# Fitting a minibinder to a Methanomicrobiales nucleotide-binding protein

The binder covers a surface of helices and connecting loops, where nonpolar side chains lie among charged and polar ones. This surface belongs to the target, a nucleotide-binding protein from Methanomicrobiales.

Target sequence: MAPDRNGNPHRVVILLDTNALLIPSRSGVDIFTGLLEMVGAFEPVVPAEVVSELHGLAQGRGKSAAAARFGLTLTSRCRILPKRDEEVPVDEIISLHAGELNCPVLTNDRQLKERLFEEGVPVIVLRNQKRLELIRK

Starting binder, 70 residues: EEEYYDFFETAKSMFETLLRKARNISDPERRSEYYENAQFYFEQMLDIAEEEFEERMEERKKRKKKKKKK

The two are predicted to dock like this:
């Protein structure tokens, strides 16, 4: 079931991690427009654990906290995936969801990129602080 | 404060960029999607402005309450 130009239920699902949601504040790149240009109409999804992580980051002060607060507003445009029962790190939560949804993940976290690439999950990265790029095995 | 301005300026930058890109889109349906994204960021700008206004009004209420305290 391929995505359709008019945004029908066949839209590409793209999973966003914490790092991805920090991109707009840190790089000035609108990730939603970047994804729209790359894949057309899509459905952004965010695990509940990522939202929790953003809330934790937002408690502090400075640019990191400000970026997290902006990232939280971006989640209002996303479908929030239910919290999982597994007590594992967020990186593993992301791998589990990506596998179950069979979807790409947008992240610039080096360790998560390497893990997902090894698992055969397509990864979208921000290149040169300006352009999103899809990488896959 | 600095966090407020960073948030607002980020939203403003996204909004302006989306409007500029939309002018170069010939497909009306795709162009509409860019305008919808721009509208989201404009709404964030308005929400930030409203929050600032409410904070100022709450500070005014605290000052009036303090003056009337016995």

All structures and binding outcomes here are computed, and none has been measured. Each mutant is made from, and compared with, the best binder so far, called the template.

## The helices facing target Phe70 and Phe32

Would F7V tighten or loosen the grip on the target? Tighten it greatly, the prediction says, and this mutant becomes the template. With Phe7 in helix 1, the binder cannot be placed reliably, whereas Val7 rests against target Ala66 and Phe70. A compact side chain probably fits where a ring is too bulky.

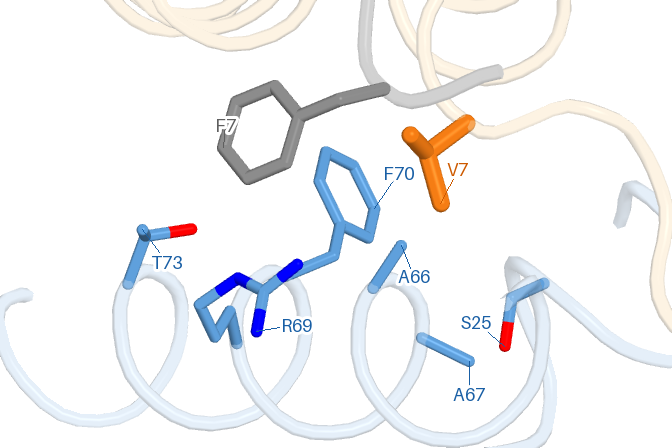
F7V near target Ala66 and Phe70, with the old side chain gray, the new one orange and target residues blue. In every panel, a dashed line is a polar contact in that particular model; the text counts only contacts that most of the models share.

Does N37L make the binder bind better? No, predicted binding stays about the same, and the template stands. In helix 2, Asn37 hydrogen-bonds to target Arg77, while Leu37 lies against target Phe32 and Arg77. The new packing may only offset the loss of that bond and of binder Tyr34's contacts.

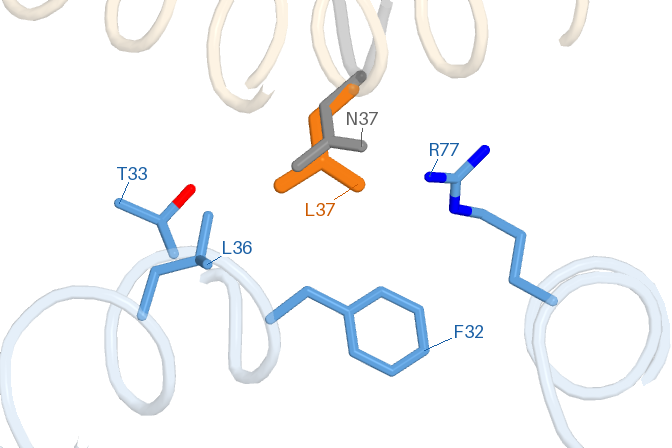
N37L beside target Phe32, Thr33, Leu36 and Arg77.

Is M14F/N37L worth pursuing? Yes, it is predicted to bind better, and both mutations carry forward. Binder Phe14, in helix 1, touches target Pro24, Gly28, Val29 and Asp30, just as methionine does, while binder Leu37 meets target Phe32, Thr33 and Arg77. Since N37L alone changes little, M14F likely makes the difference, perhaps because a rigid ring fills the site better.

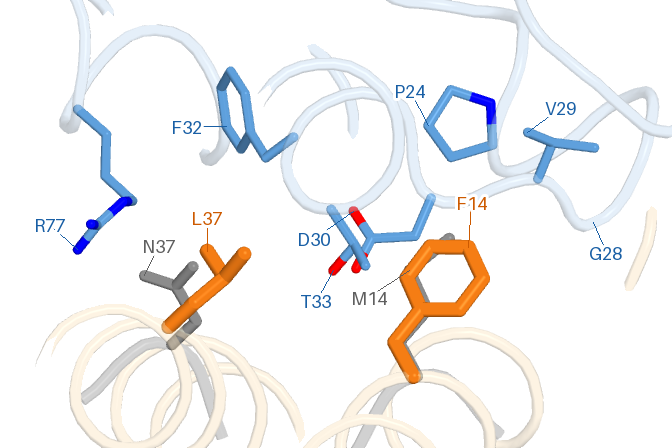
M14F/N37L with target Pro24, Val29, Asp30, Phe32 and Arg77.

## The binder's opening loop and the start of helix 1

Does D6Y leave binding better or worse than the template's? Worse, as modelled, so it is dropped. Binder Asp6 has no lasting contact, while Tyr6 lies against target Ser25 and hydrogen-bonds to its backbone. However, binder Tyr4 loses its hold on target Ser25, Arg26 and Lys63, suggesting that the new ring displaces a more useful neighbor.

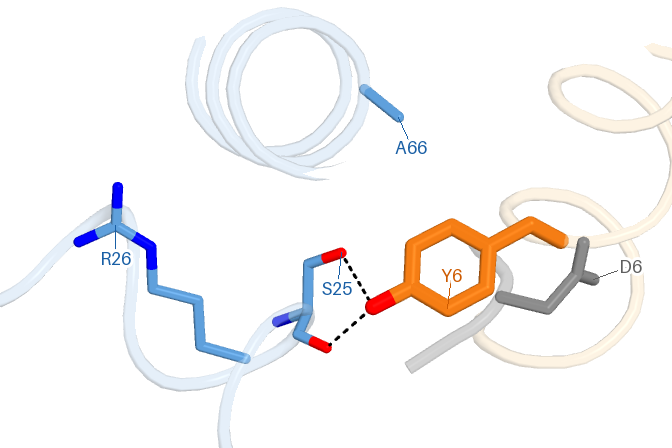
D6Y near target Ser25, Arg26 and Ala66.

Is binding enhanced by V7Y/E55D? No, predicted binding is diminished, and the template stays. Binder Tyr7 hydrogen-bonds to the backbone of target Arg69 and Phe70, but the binder shifts and its Tyr4 again loses contacts. In helix 2, Asp55 gives up only glancing contacts. The mutations are not separated, though crowding at position 7 would agree with the Phe7 result.

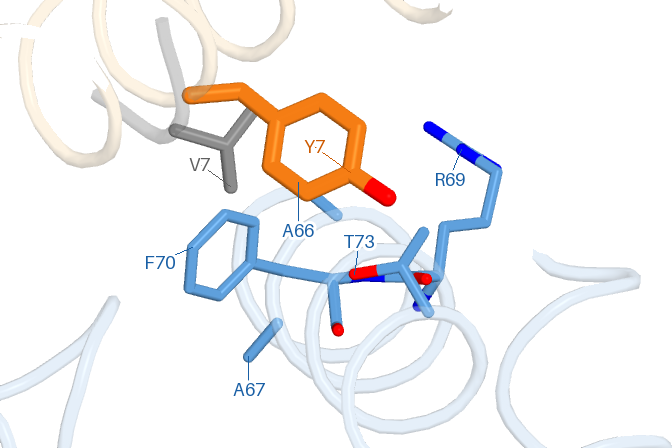
V7Y beside target Ala66, Arg69 and Phe70.

## Around target Asp30, Thr33 and Thr73

How does A11V/L18R/E51M affect recognition of the target? Modelled recognition suffers badly, so none of these mutations is kept. Binder Val11 touches target Phe70 as alanine does, and binder Arg18 adds a salt bridge to target Asp30 and a hydrogen bond to target Thr33. Binder Met51, however, trades a salt bridge with target Arg69 for simple packing. That loss or crowding along helix 1 could be responsible.

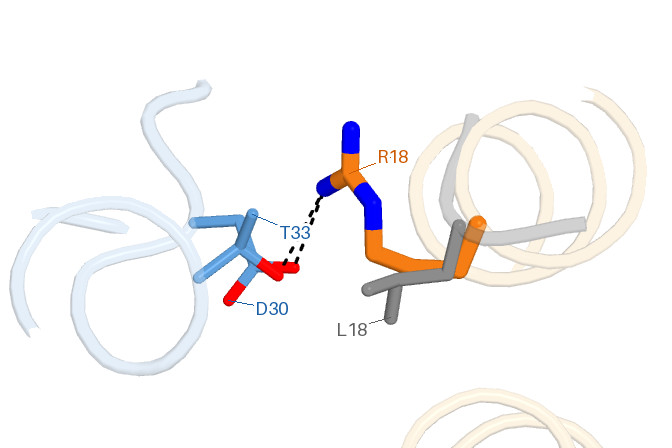
L18R with target Asp30 and Thr33.

Is S13R/L18N/Q44L worth pursuing for binding? Yes, it is expected to bind better and becomes the template. Binder Arg13 hydrogen-bonds to the backbone of target Gly28, where serine has no lasting contact. Binder Asn18 replaces leucine's packing with hydrogen bonds to target Asp30 and Thr33. In helix 2, Leu44 gives up a hydrogen bond to target Thr73 but nestles against both it and target Phe70. Each change plausibly suits its surroundings, but none can be credited alone.

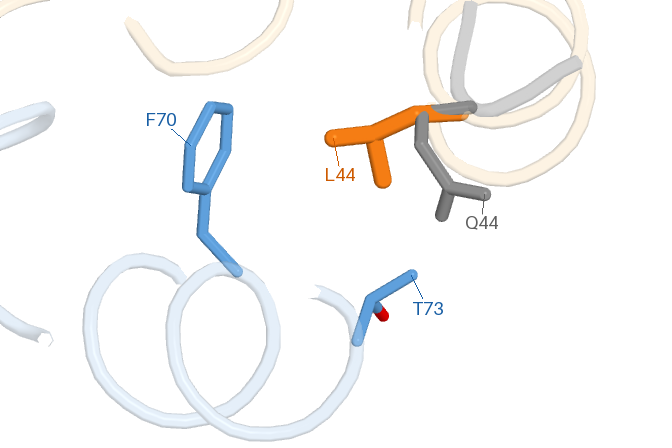
Q44L beside target Phe70 and Thr73.

## Helix 2 along target Arg77 and Leu36

Would A11L/E36S/K64G tighten or loosen the grip? Likely neither, by prediction, so the template stands. Binder Leu11 and Ser36 turn glancing contacts into packing against target Phe70 and a hydrogen bond to target Arg77, respectively, while binder position 64 stays unengaged. Binder Val7, Phe14 and Phe40 each lose some packing, which may cancel the gains.

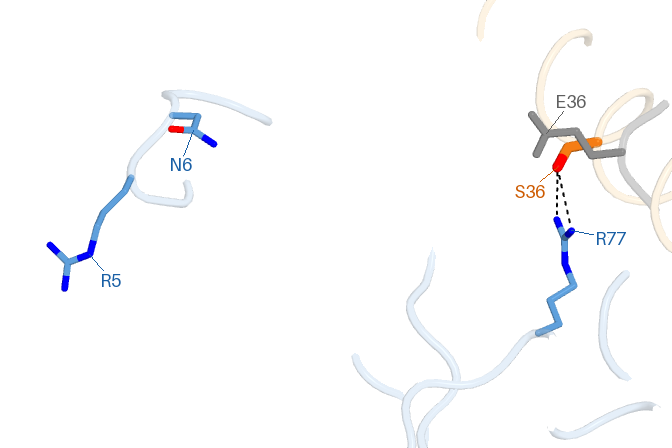
E36S near target Arg5, Asn6 and Arg77.

Does F40Q make the binder bind better? No, it is predicted to bind worse and is discarded. Binder Phe40 spans target Thr73, Leu74 and Arg77, while Gln40 reaches only Arg77. Contacts made by binder Ile48 and Glu59 disappear too. The broad nonpolar ring probably helps seat helix 2 against the target helix.

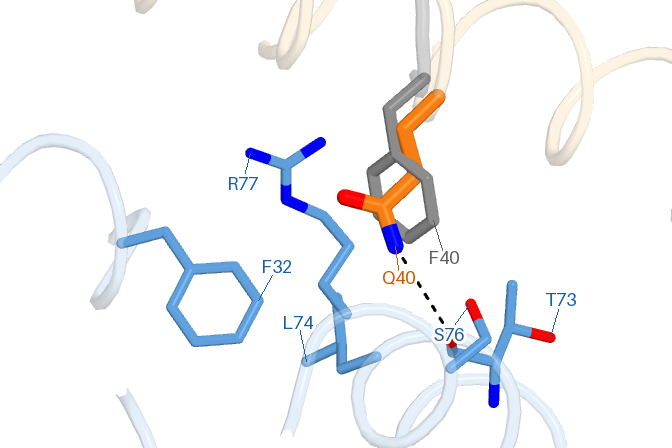
F40Q with target Thr73, Leu74 and Arg77.

Does N24L/E36S bind better or worse than the template? Neither; computed binding looks about equal, and the template remains. Binder position 24, in helix 1, has no lasting target contact with either side chain. Binder Ser36 again hydrogen-bonds to target Arg77, perhaps gaining little over bonding to water.

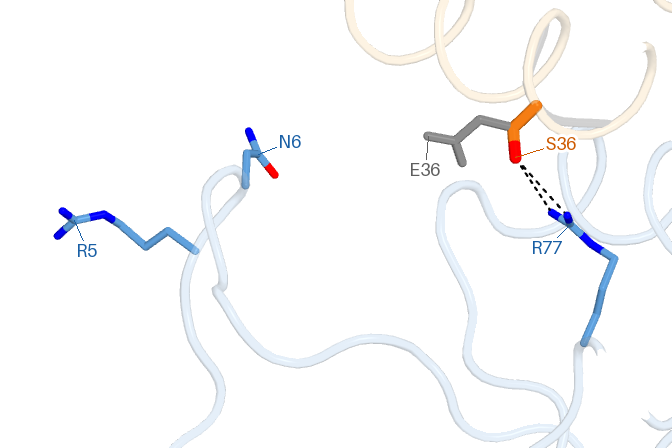
E36S beside target Arg5, Asn6 and Arg77.

Is binding enhanced by R30F? No, it is essentially unaltered in the prediction, so binder Arg30 stays. Arginine and phenylalanine both lean on target Leu36, suggesting that arginine's hydrocarbon stem already supplies what this contact needs.

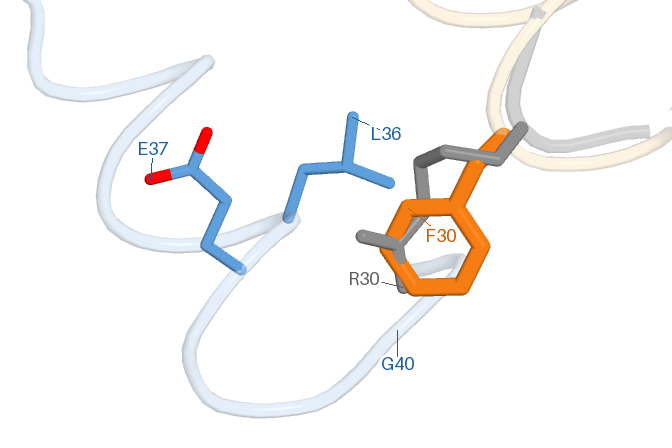
R30F near target Leu36, Glu37 and Gly40.

## The target's Pro24 to Thr33 stretch and other contacts

What does Y4M/N18H do to recognition? Predicted recognition suffers greatly, and the template is retained. In the binder's loop, Met4 keeps tyrosine's contacts with target Lys63, Ser64 and Ala67 but loses those with target Ser25 and Arg26, including the hydrogen bond to Arg26. Binder His18 preserves asparagine's hydrogen bonds while adding bulk. The lost contacts point toward Y4M, although histidine may also fit poorly.

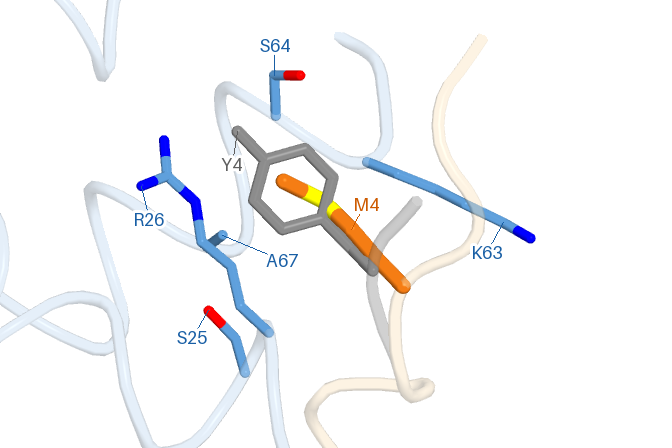
Y4M with target Ser25, Arg26, Lys63, Ser64 and Ala67.

Would E29V/E36S tighten or loosen the grip? Probably neither, as modelled, so the mutations are left behind. Neither Glu29 nor Val29 in helix 2 engages the target, and the hydrogen bond from binder Ser36 to target Arg77 again brings no evident benefit.

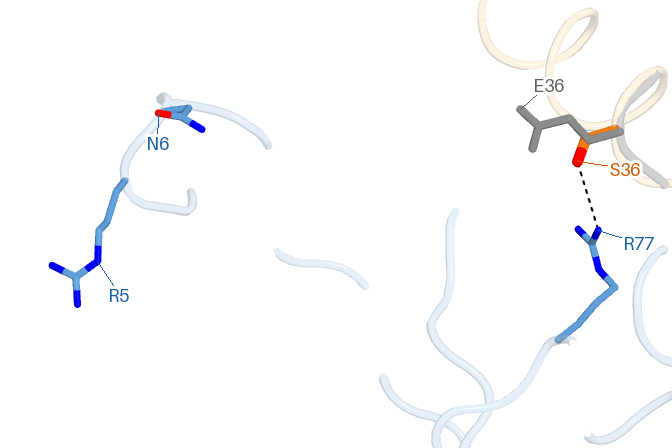
E36S with target Arg5, Asn6 and Arg77.

Does E3I/F8G/T10I make the binder bind better? No, predicted binding stays about the same, and the template holds. Binder position 3 still only grazes target Arg26, and binder position 8 remains out of contact. Binder Ile10 keeps threonine's contact with target Phe70 and adds target Pro24 and Ser25. The contacts do not explain why this brings no gain.

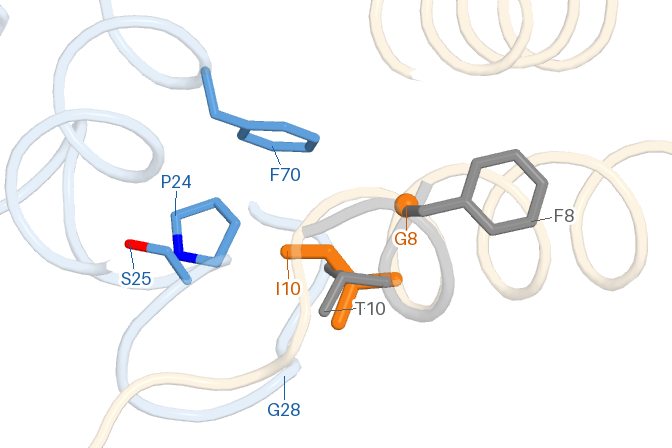
F8G/T10I near target Pro24, Ser25, Gly28 and Phe70.

Is F14A worth pursuing? No, it is predicted to bind far worse, so binder Phe14 stays. Its ring touches target Pro24, Gly28, Val29, Asp30 and Phe70, whereas alanine reaches only Asp30. Binder Arg13 also loses its hydrogen bond to the target backbone. Removing the ring probably leaves a gap that nearby contacts cannot make up for.

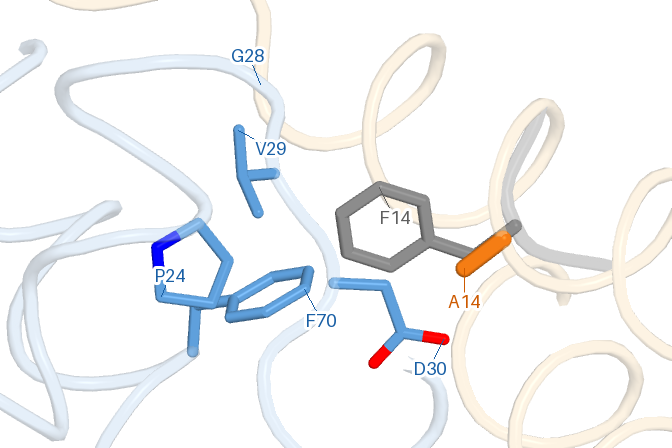
F14A with target Pro24, Gly28, Val29, Asp30 and Phe70.

Does E3I/T10I leave binding better or worse than the template's? Neither; predicted binding looks about equal, and the template is unchanged. Binder Ile3 merely brushes target Ser25 and Arg26, while binder Ile10 meets target Phe70 as threonine does. With binder Phe8 intact here, F8G is unlikely to be hiding a benefit in the earlier mutant.

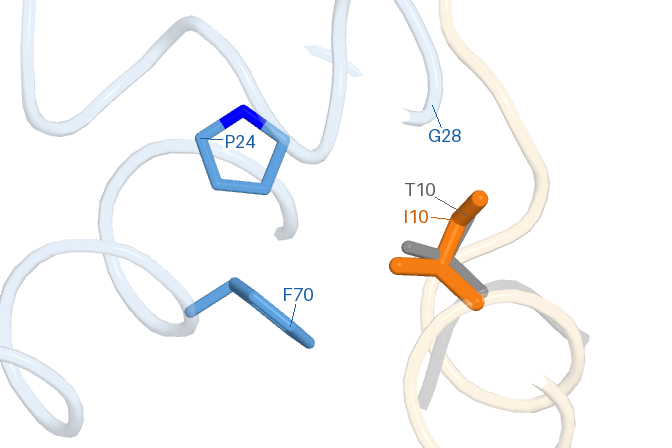
T10I beside target Pro24, Gly28 and Phe70.

## The whole interface

The best design carries F7V/S13R/M14F/L18N/N37L/Q44L. Its interface is modelled with confidence, and it is predicted to bind far better than the starting binder.

Final sequence: EEEYYDVFETAKRFFETNLRKARNISDPERRSEYYELAQFYFELMLDIAEEEFEERMEERKKRKKKKKKK

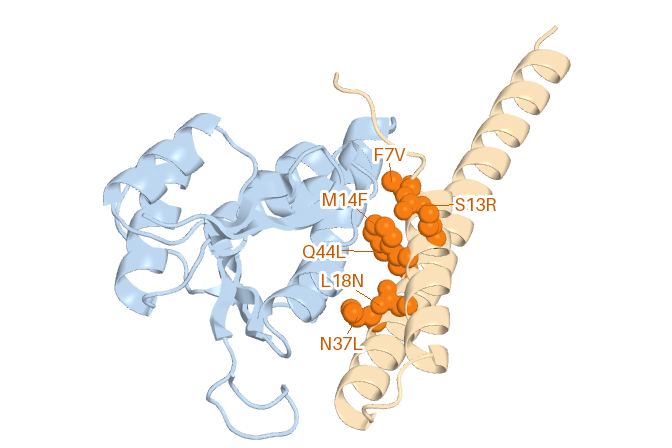
The final complex, with the target pale blue, the binder pale orange and side chains that differ from the start as orange spheres.

The predictions favor nonpolar binder side chains sized to their sites: compact valine at position 7 against target Ala66 and Phe70, phenylalanine at 14 over target Pro24 and the adjoining loop, and phenylalanine at 40 across target Thr73, Leu74 and Arg77. Single mutations support each choice.

Less directly, they favor binder Tyr4 bridging the target's Ser25 and Lys63 regions, and binder Glu51 paired with target Arg69. Binder Arg13, Asn18 and Leu44 are favored as a group, providing hydrogen bonds around target Gly28 to Thr33 and nonpolar packing near target Phe70.

On the binder, the predictions argue against aromatic rings at position 7, tyrosine at 6, and trading the rings at 14 and 40 for small or polar side chains. The mutants tried at positions 3, 10, 24, 29, 30 and 36 offer little. A new hydrogen bond or salt bridge is no guarantee of better predicted binding, especially when established packing is lost along the way.